Q: What chemical problem does this site on Flammeovirga cytochrome b5 pose for a binder?

A: It mixes aromatic and aliphatic side chains with histidines and charged groups. A binder has to cover the greasy surface while leaving the polar groups either a partner or access to water.

Q: The target sequence is: MEKITRSQLSLRNGQDKEEIWVAFEGKVYDMSNSRLWKNGKHYEHWAGQDLTPEMKDAPHTAFVFDKFDPIGELVD

The starting antibody Fv is: VH: EVQLVESGGGLVQPGGSLRLSCAASGFDLLDYGIHWVRQAPGKGLEWVAYIDTEFDIISYADSVKGRFTISADTSKNTAYLQMNSLRAEDTAVYYCAREKISMFSSNAFRLDYWGQGTLVTVSS VL: DIQMTQSPSSLSASVGDRVTITCRASQSISNYLAWYQQKPGKAPKLLIYSASKLQSGVPSRFSGSRSGTDFTLTISSLQPEDFATYYCQQLYSPFIYTFGQGTKVEIK

Computed backbone of the complex, before any changes:
Amino acid sequence: MEKITRSQLSLRNGQDKEEIWVAFEGKVYDMSNSRLWKNGKHYEHWAGQDLTPEMKDAPHTAFVFDKFDPIGELVD
Amino acid sequence: EVQLVESGGGLVQPGGSLRLSCAASGFDLLDYGIHWVRQAPGKGLEWVAYIDTEFDIISYADSVKGRFTISADTSKNTAYLQMNSLRAEDTAVYYCAREKISMFSSNAFRLDYWGQGTLVTVSS
Amino acid sequence: DIQMTQSPSSLSASVGDRVTITCRASQSISNYLAWYQQKPGKAPKLLIYSASKLQSGVPSRFSGSRSGTDFTLTISSLQPEDFATYYCQQLYSPFIYTFGQGTKVEIK
Repeated sequence: MEKITRSQLSLRNGQDKEEIWVAFEGKVYDMSNSRLWKNGKHYEHWAGQDLTPEMKDAPHTAFVFDKFDPIGELVD
Repeated sequence: EVQLVESGGGLVQPGGSLRLSCAASGFDLLDYGIHWVRQAPGKGLEWVAYIDTEFDIISYADSVKGRFTISADTSKNTAYLQMNSLRAEDTAVYYCAREKISMFSSNAFRLDYWGQGTLVTVSS
Repeated sequence: DIQMTQSPSSLSASVGDRVTITCRASQSISNYLAWYQQKPGKAPKLLIYSASKLQSGVPSRFSGSRSGTDFTLTISSLQPEDFATYYCQQLYSPFIYTFGQGTKVEIK
């Protein structure tokens, strides 16, 4: 599995680079085709970050991520 | 203005089929999950089905699995409920309602707008 | 599935009364609970979400609270337009949603 640093992740916010990546529970997911993350932002939160604290208690989010293959493992 | 308009209800014999439509306006169906909720005469609300096209999530209540199929046509901003093998106990007013899709713990999960419903009567 | 049990099933009250309706979840649902009001022949209307947050346009006499798996809808001073049936709904379970059986509030 690819190793992705927080620095690499931080550029994939849909603004600095066109890719839209989000980390959740140690894995990085490509949300570039998501309408929810259009322009790199979903609600008050930007992509290009580890958003585990913001998502871990959401009722549906782990179920949603189980439908995606992660593109890498978050390291640092 | 946000609106949801159900249509396609009517009288049908047991074992028959109907297709309900939920036409959305004032918002983009791509950003919302759509629920079907039914209410039998004199009874409470019963959740029936859910769809969102963002994550390709479809779910059903056990009472309708295998008989009902939920779908959406985002180009028409419309969700559908195909109801097959209808039974007398499916007689109800069918509402559609929307839920904004969110991945965050801090977001509020709720059915904020509802249609006015369409009546399905399953009778001989 | 998570079961939602409302109590009472019905109640009679007078204009000006404080009314309390309770909903109990069969397991923890955090604060992912909504309250709806429904009048005869009408679609449900959202009142409260996230257990305690008031939906835009809903009068401040409505409030919600949580204690563990017990959720309460309170109407501080009942008005004539509040005679209706009230439902709770859990939105915690991954894509399986359940309503309570409803509480009818009637004129005494």

How do they meet?

A: Every structure and binding outcome here is predicted, with nothing measured. H: and L: mark the binder's heavy and light chains, unprefixed residues are the target's, and numbering is sequential along each chain.

In CDR-H3, H:M103 and H:F104 nestle against W37, H42 and M55. CDR-H2 covers L36 and V64, H:D28 and H:D31 form salt bridges with R35, and the light chain meets P59, H60 and F63. Each design mutates the incumbent, the best so far.

Q: Does binding survive H:S105→A intact?

A: Yes, it is predicted to hold. This CDR-H3 serine hydrogen-bonds to the backbone of E54, D57 and A58. Alanine retains only the packing and the main-chain bond to E54, so the hydroxyl seems dispensable. Without a gain, the start remains the incumbent.

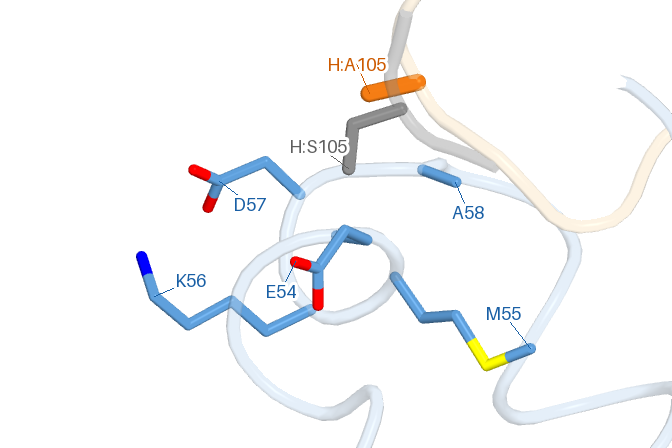
H:S105→A beside E54, D57 and A58, with the old side chain gray, the new one orange and target residues blue. Here and below, any dashes link polar atoms that lie close in one sampled model; the description keeps to bonds found in a majority of the models.

Q: Would H:L30→G with H:S105→A hurt the binder's grip?

A: No, predicted binding holds steady. The alanine behaves as before, and glycine in CDR-H1 gives up most of leucine's contact with R35, which apparently contributes little. Neither mutation is kept.

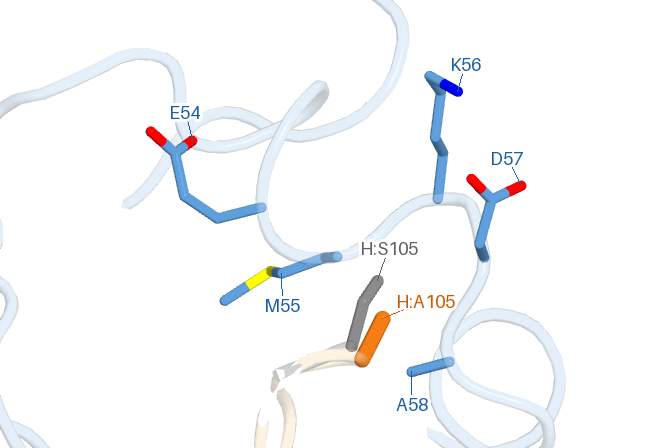
H:S105→A in the paired design, with E54 through A58.

Q: Can you tell me whether H:I101→S damages the interface?

A: Yes, predicted binding suffers, so isoleucine stays. It rests on L36, which serine scarcely reaches, and nearby H:M103 loses W37 and H42. A small polar residue probably leaves this stretch of CDR-H3 poorly supported.

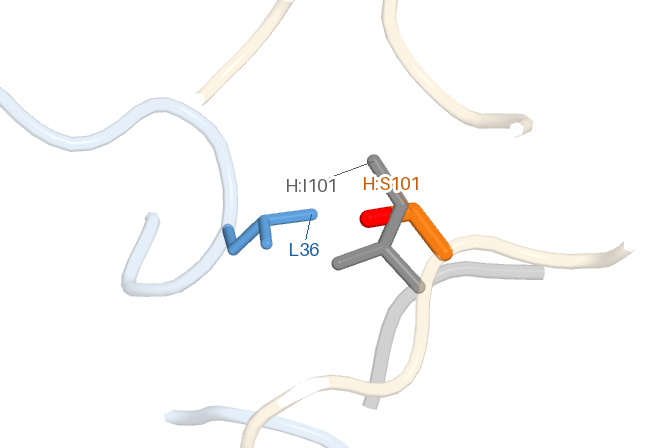
H:I101→S beside L36.

Q: Does H:E54→Y hurt binding?

A: Yes, the prediction is far worse, and glutamate stays. From CDR-H2 it hydrogen-bonds to S34 and the R35 backbone while touching L36. A bulky ring may not fit that polar niche, but the variant has no reliable pose to inspect.

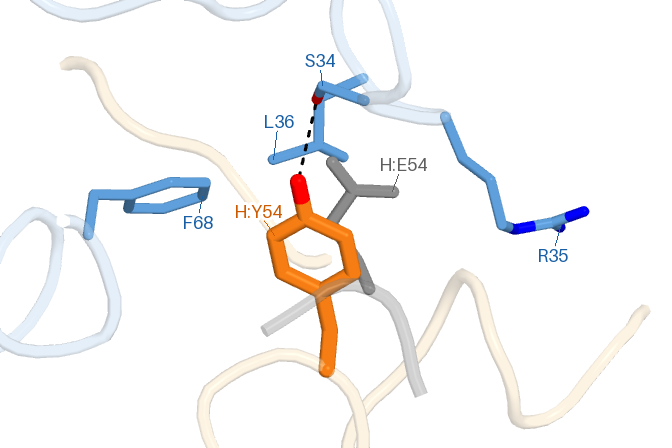
H:E54→Y with S34, R35 and L36.

Q: Does binding survive L:P94→F intact?

A: Yes, modelled binding is about the same. Proline in CDR-L3 leans on F63, whereas phenylalanine only brushes H60. Heavy-chain contacts come and go, perhaps cancelling out. The incumbent stands.

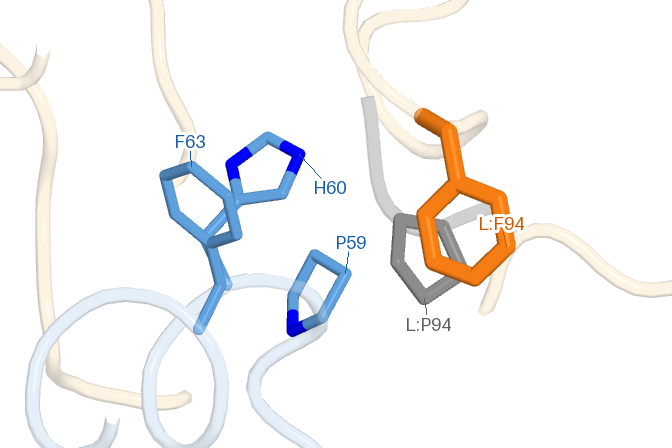
L:P94→F near P59, H60 and F63.

Q: Would L:F95→W hurt the grip on the target?

A: No, binding is expected to hold steady. Either ring at this CDR-L3 position covers H60, F63 and V64, so the larger one finds no new partner. Phenylalanine stays.

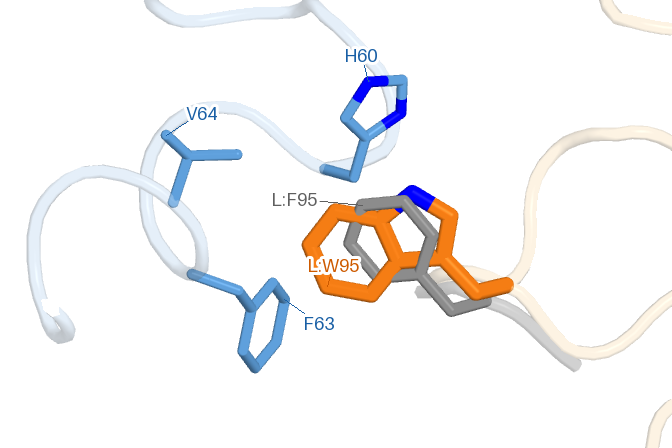
L:F95→W with H60, F63 and V64.

Q: Can you tell whether H:F55→W with H:N107→H damages the interface?

A: It benefits predicted binding, and this design becomes the incumbent. Tryptophan in CDR-H2 keeps L36 and V64, though here it misses F68. Histidine in CDR-H3 has less contact with Y43 than asparagine has. The broader ring may cover the hydrophobic patch better, but this design cannot separate the two mutations.

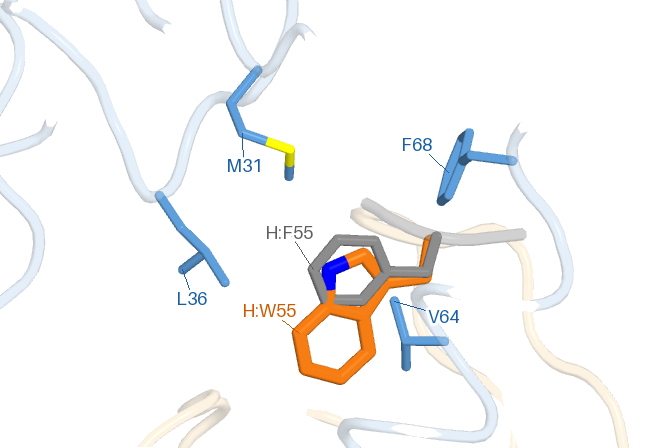
H:F55→W among M31, L36, V64 and F68.

Q: Does H:L30→M with H:F104→W hurt binding?

A: Yes, predicted binding weakens, and both are dropped. Methionine still lies against R35. Tryptophan keeps phenylalanine's partners, including W37, L51 and M55, and adds hydrogen bonding to H42, while H:S102 loses Y43. Crowding of the pocket is possible, but the contacts offer no clear explanation.

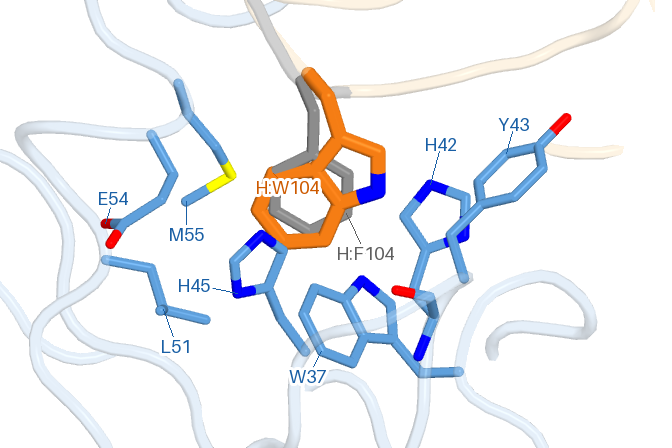
H:F104→W among W37, H42, Y43, L51 and M55.

Q: Does binding survive H:I57→K with L:P94→L?

A: No, it weakens sharply in the prediction, so the incumbent stands. Isoleucine in CDR-H2 touches F63 and K67, while lysine keeps only F63. The light-chain leucine retains F63 and adds H60, but H:M103 loses its backbone bonds to H42 and T61. Repulsion between the new lysine and K67 is plausible, though neither mutation is isolated.

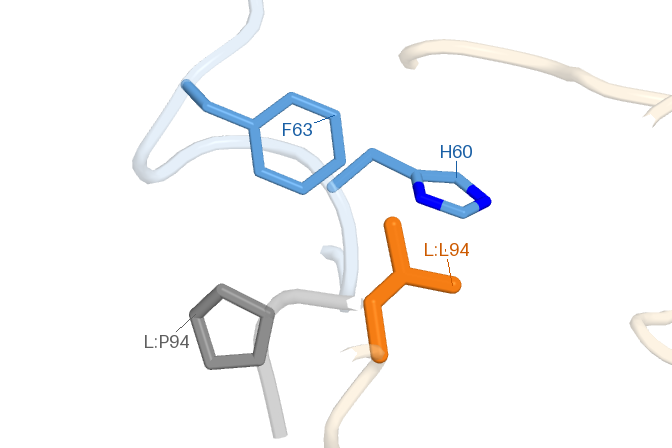
L:P94→L beside H60 and F63.

Q: Would H:S106→G hurt the binder's grip?

A: Yes, it is predicted to weaken binding, so serine stays. Serine only grazes E44 and glycine has no lasting contact, which explains little. Glycine may make CDR-H3 too flexible.

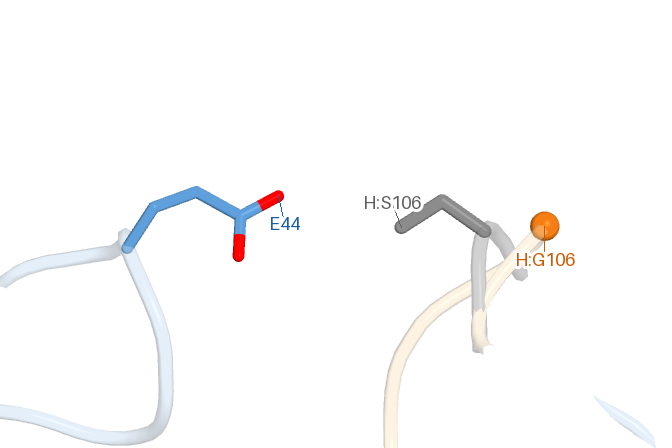
H:S106→G near E44.

Q: Can you tell me whether L:Y32→F damages the interface?

A: Modelled binding holds. The CDR-L1 ring still sits on P59, and the lost hydrogen bond to the D57 backbone appears to matter little. With nothing gained, tyrosine stays.

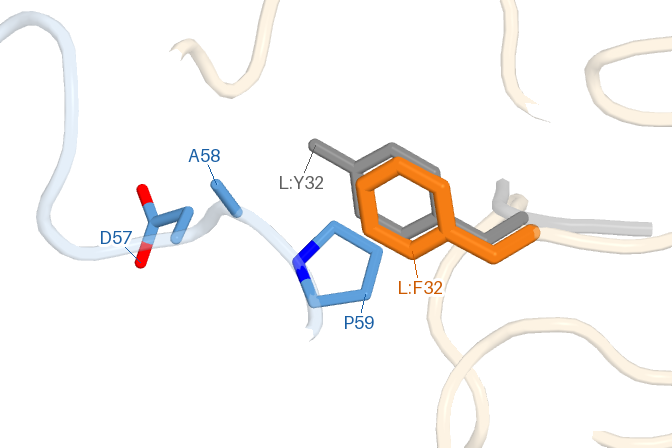
L:Y32→F with D57, A58 and P59.

Q: Does H:F109→Y hurt binding?

A: No, it is predicted to help, and it joins the incumbent. Both rings at this CDR-H3 position lie against P59 and H60, so the contacts don't explain the gain. The hydroxyl might suit a partly exposed edge.

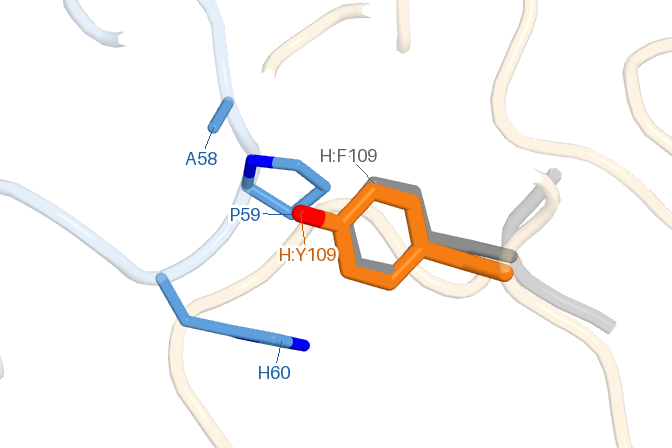
H:F109→Y with A58, P59 and H60.

Q: Does binding survive the reversion H:W55→F intact?

A: No, computed binding weakens, so tryptophan stays. In this incumbent it reaches L36, V64 and F68, while phenylalanine misses F68. Because H:H107 is unchanged, this shows a contribution from the tryptophan itself.

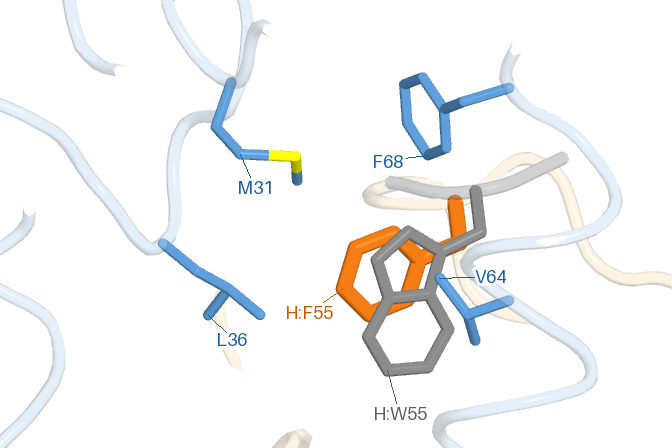
H:W55→F among M31, L36, V64 and F68.

Q: Would H:I101→L hurt the grip on the target?

A: No, it improves the predicted grip and is carried forward. Both isomers contact L36. Leucine branches farther from the backbone, which may give an easier fit while preserving the hydrophobic bulk that serine lacks.

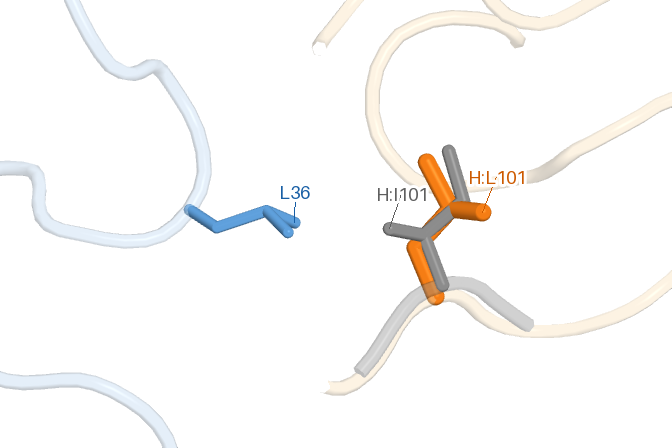
H:I101→L beside L36.

Q: With that leucine present, can you tell whether H:W55→F damages the interface?

A: Yes, predicted binding suffers again, and tryptophan stays. Both rings touch L36 and V64, but now only phenylalanine reaches F68, so that contact cannot explain the preference. H:I57 loses F63, and H:S105 loses its bonds to D57 and A58. The larger ring may seat the whole binder better.

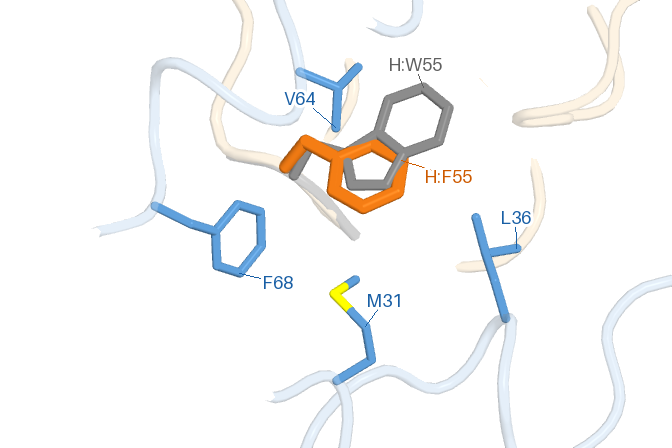
H:W55→F in the H:L101 background, with L36, V64 and F68.

Q: Does H:Y109→T with L:Y32→F hurt binding?

A: Yes, it hurts modelled binding, and neither is kept. Threonine gives up P59 and H60, while the light-chain phenylalanine loses the D57 bond and rests on A58 and P59. Since L:Y32→F alone is neutral in an earlier background, removing the H:Y109 ring is the likelier cause.

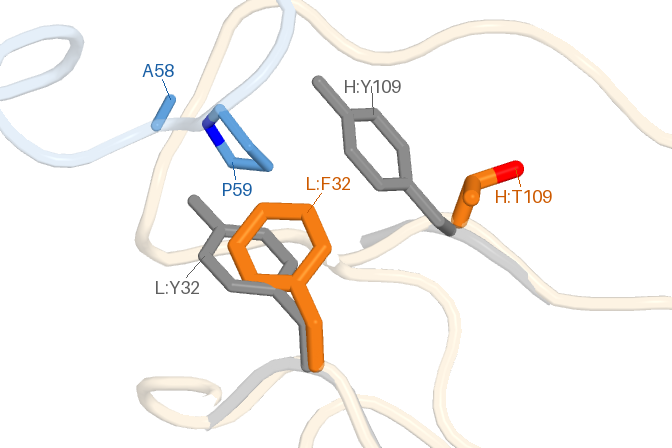
L:Y32→F and H:Y109→T near A58 and P59, with the old binder laid onto the new pose.

Q: Does binding survive H:K100→P with L:L91→F intact?

A: Yes, and it is predicted to improve, making this the incumbent. Proline largely gives up lysine's contact with Y43. In CDR-L3, leucine skims P59, and phenylalanine skims both P59 and H60.

The larger changes lie elsewhere. H:L101 and H:H107 gain backbone hydrogen bonds to Y43, and H:H107 also bonds to E44, while H:F104 loses Y43 and H:S105 loses its bonds to E54. Proline may set CDR-H3 in a favorable shape, but either mutation could be responsible.

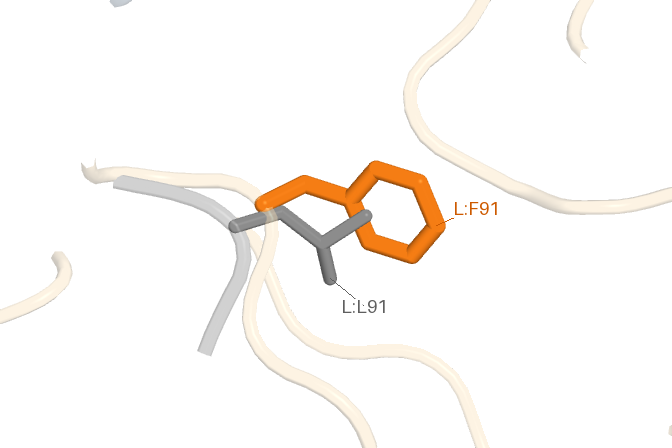
L:L91→F, with no target residue close enough to draw.

Q: Which design is best overall?

A: This incumbent, which has a confidently modelled interface and is predicted to bind far better than the start. It carries H:F55→W, H:K100→P, H:I101→L, H:N107→H, H:F109→Y and L:L91→F.

Its sequence is: VH: EVQLVESGGGLVQPGGSLRLSCAASGFDLLDYGIHWVRQAPGKGLEWVAYIDTEWDIISYADSVKGRFTISADTSKNTAYLQMNSLRAEDTAVYYCAREPLSMFSSHAYRLDYWGQGTLVTVSS VL: DIQMTQSPSSLSASVGDRVTITCRASQSISNYLAWYQQKPGKAPKLLIYSASKLQSGVPSRFSGSRSGTDFTLTISSLQPEDFATYYCQQFYSPFIYTFGQGTKVEIK

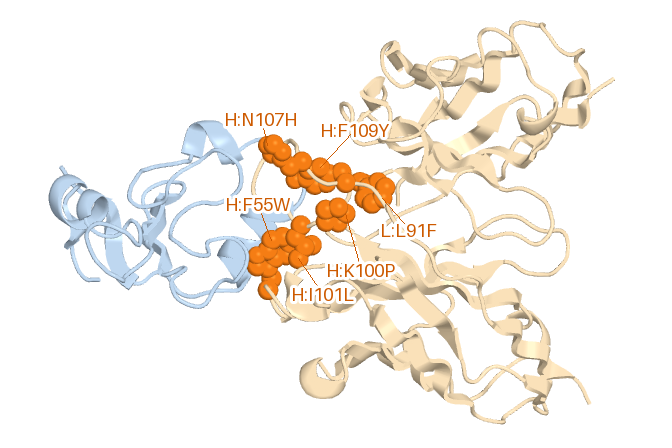
The final complex, with the target pale blue, the binder pale orange and side chains that differ from the start as orange spheres.

Q: What does this target want from a binder?

A: The predictions favor a hydrophobic center, with H:M103 and H:F104 against W37, H42 and M55. Around it they prefer the broad ring of H:W55 over L36 and V64, aliphatic H:L101 on L36, and aromatic H:Y109 at P59. At L:F95, either phenylalanine or tryptophan covers H60 and F63.

The favored polar contacts are H:E54 with S34 and the R35 backbone, and CDR-H3 hydrogen bonds to Y43 and E44, which accompany the pair H:P100 and L:F91. The aspartates facing R35 persist, though their importance is untested.

The predictions disfavor serine at H:101, tyrosine at H:54 and glycine at H:106. Paired mutations also cast suspicion on lysine at H:57, tryptophan at H:104 and threonine at H:109. The hydroxyls of H:S105 and L:Y32 appear optional, so a visible hydrogen bond is not by itself a reason to keep a residue.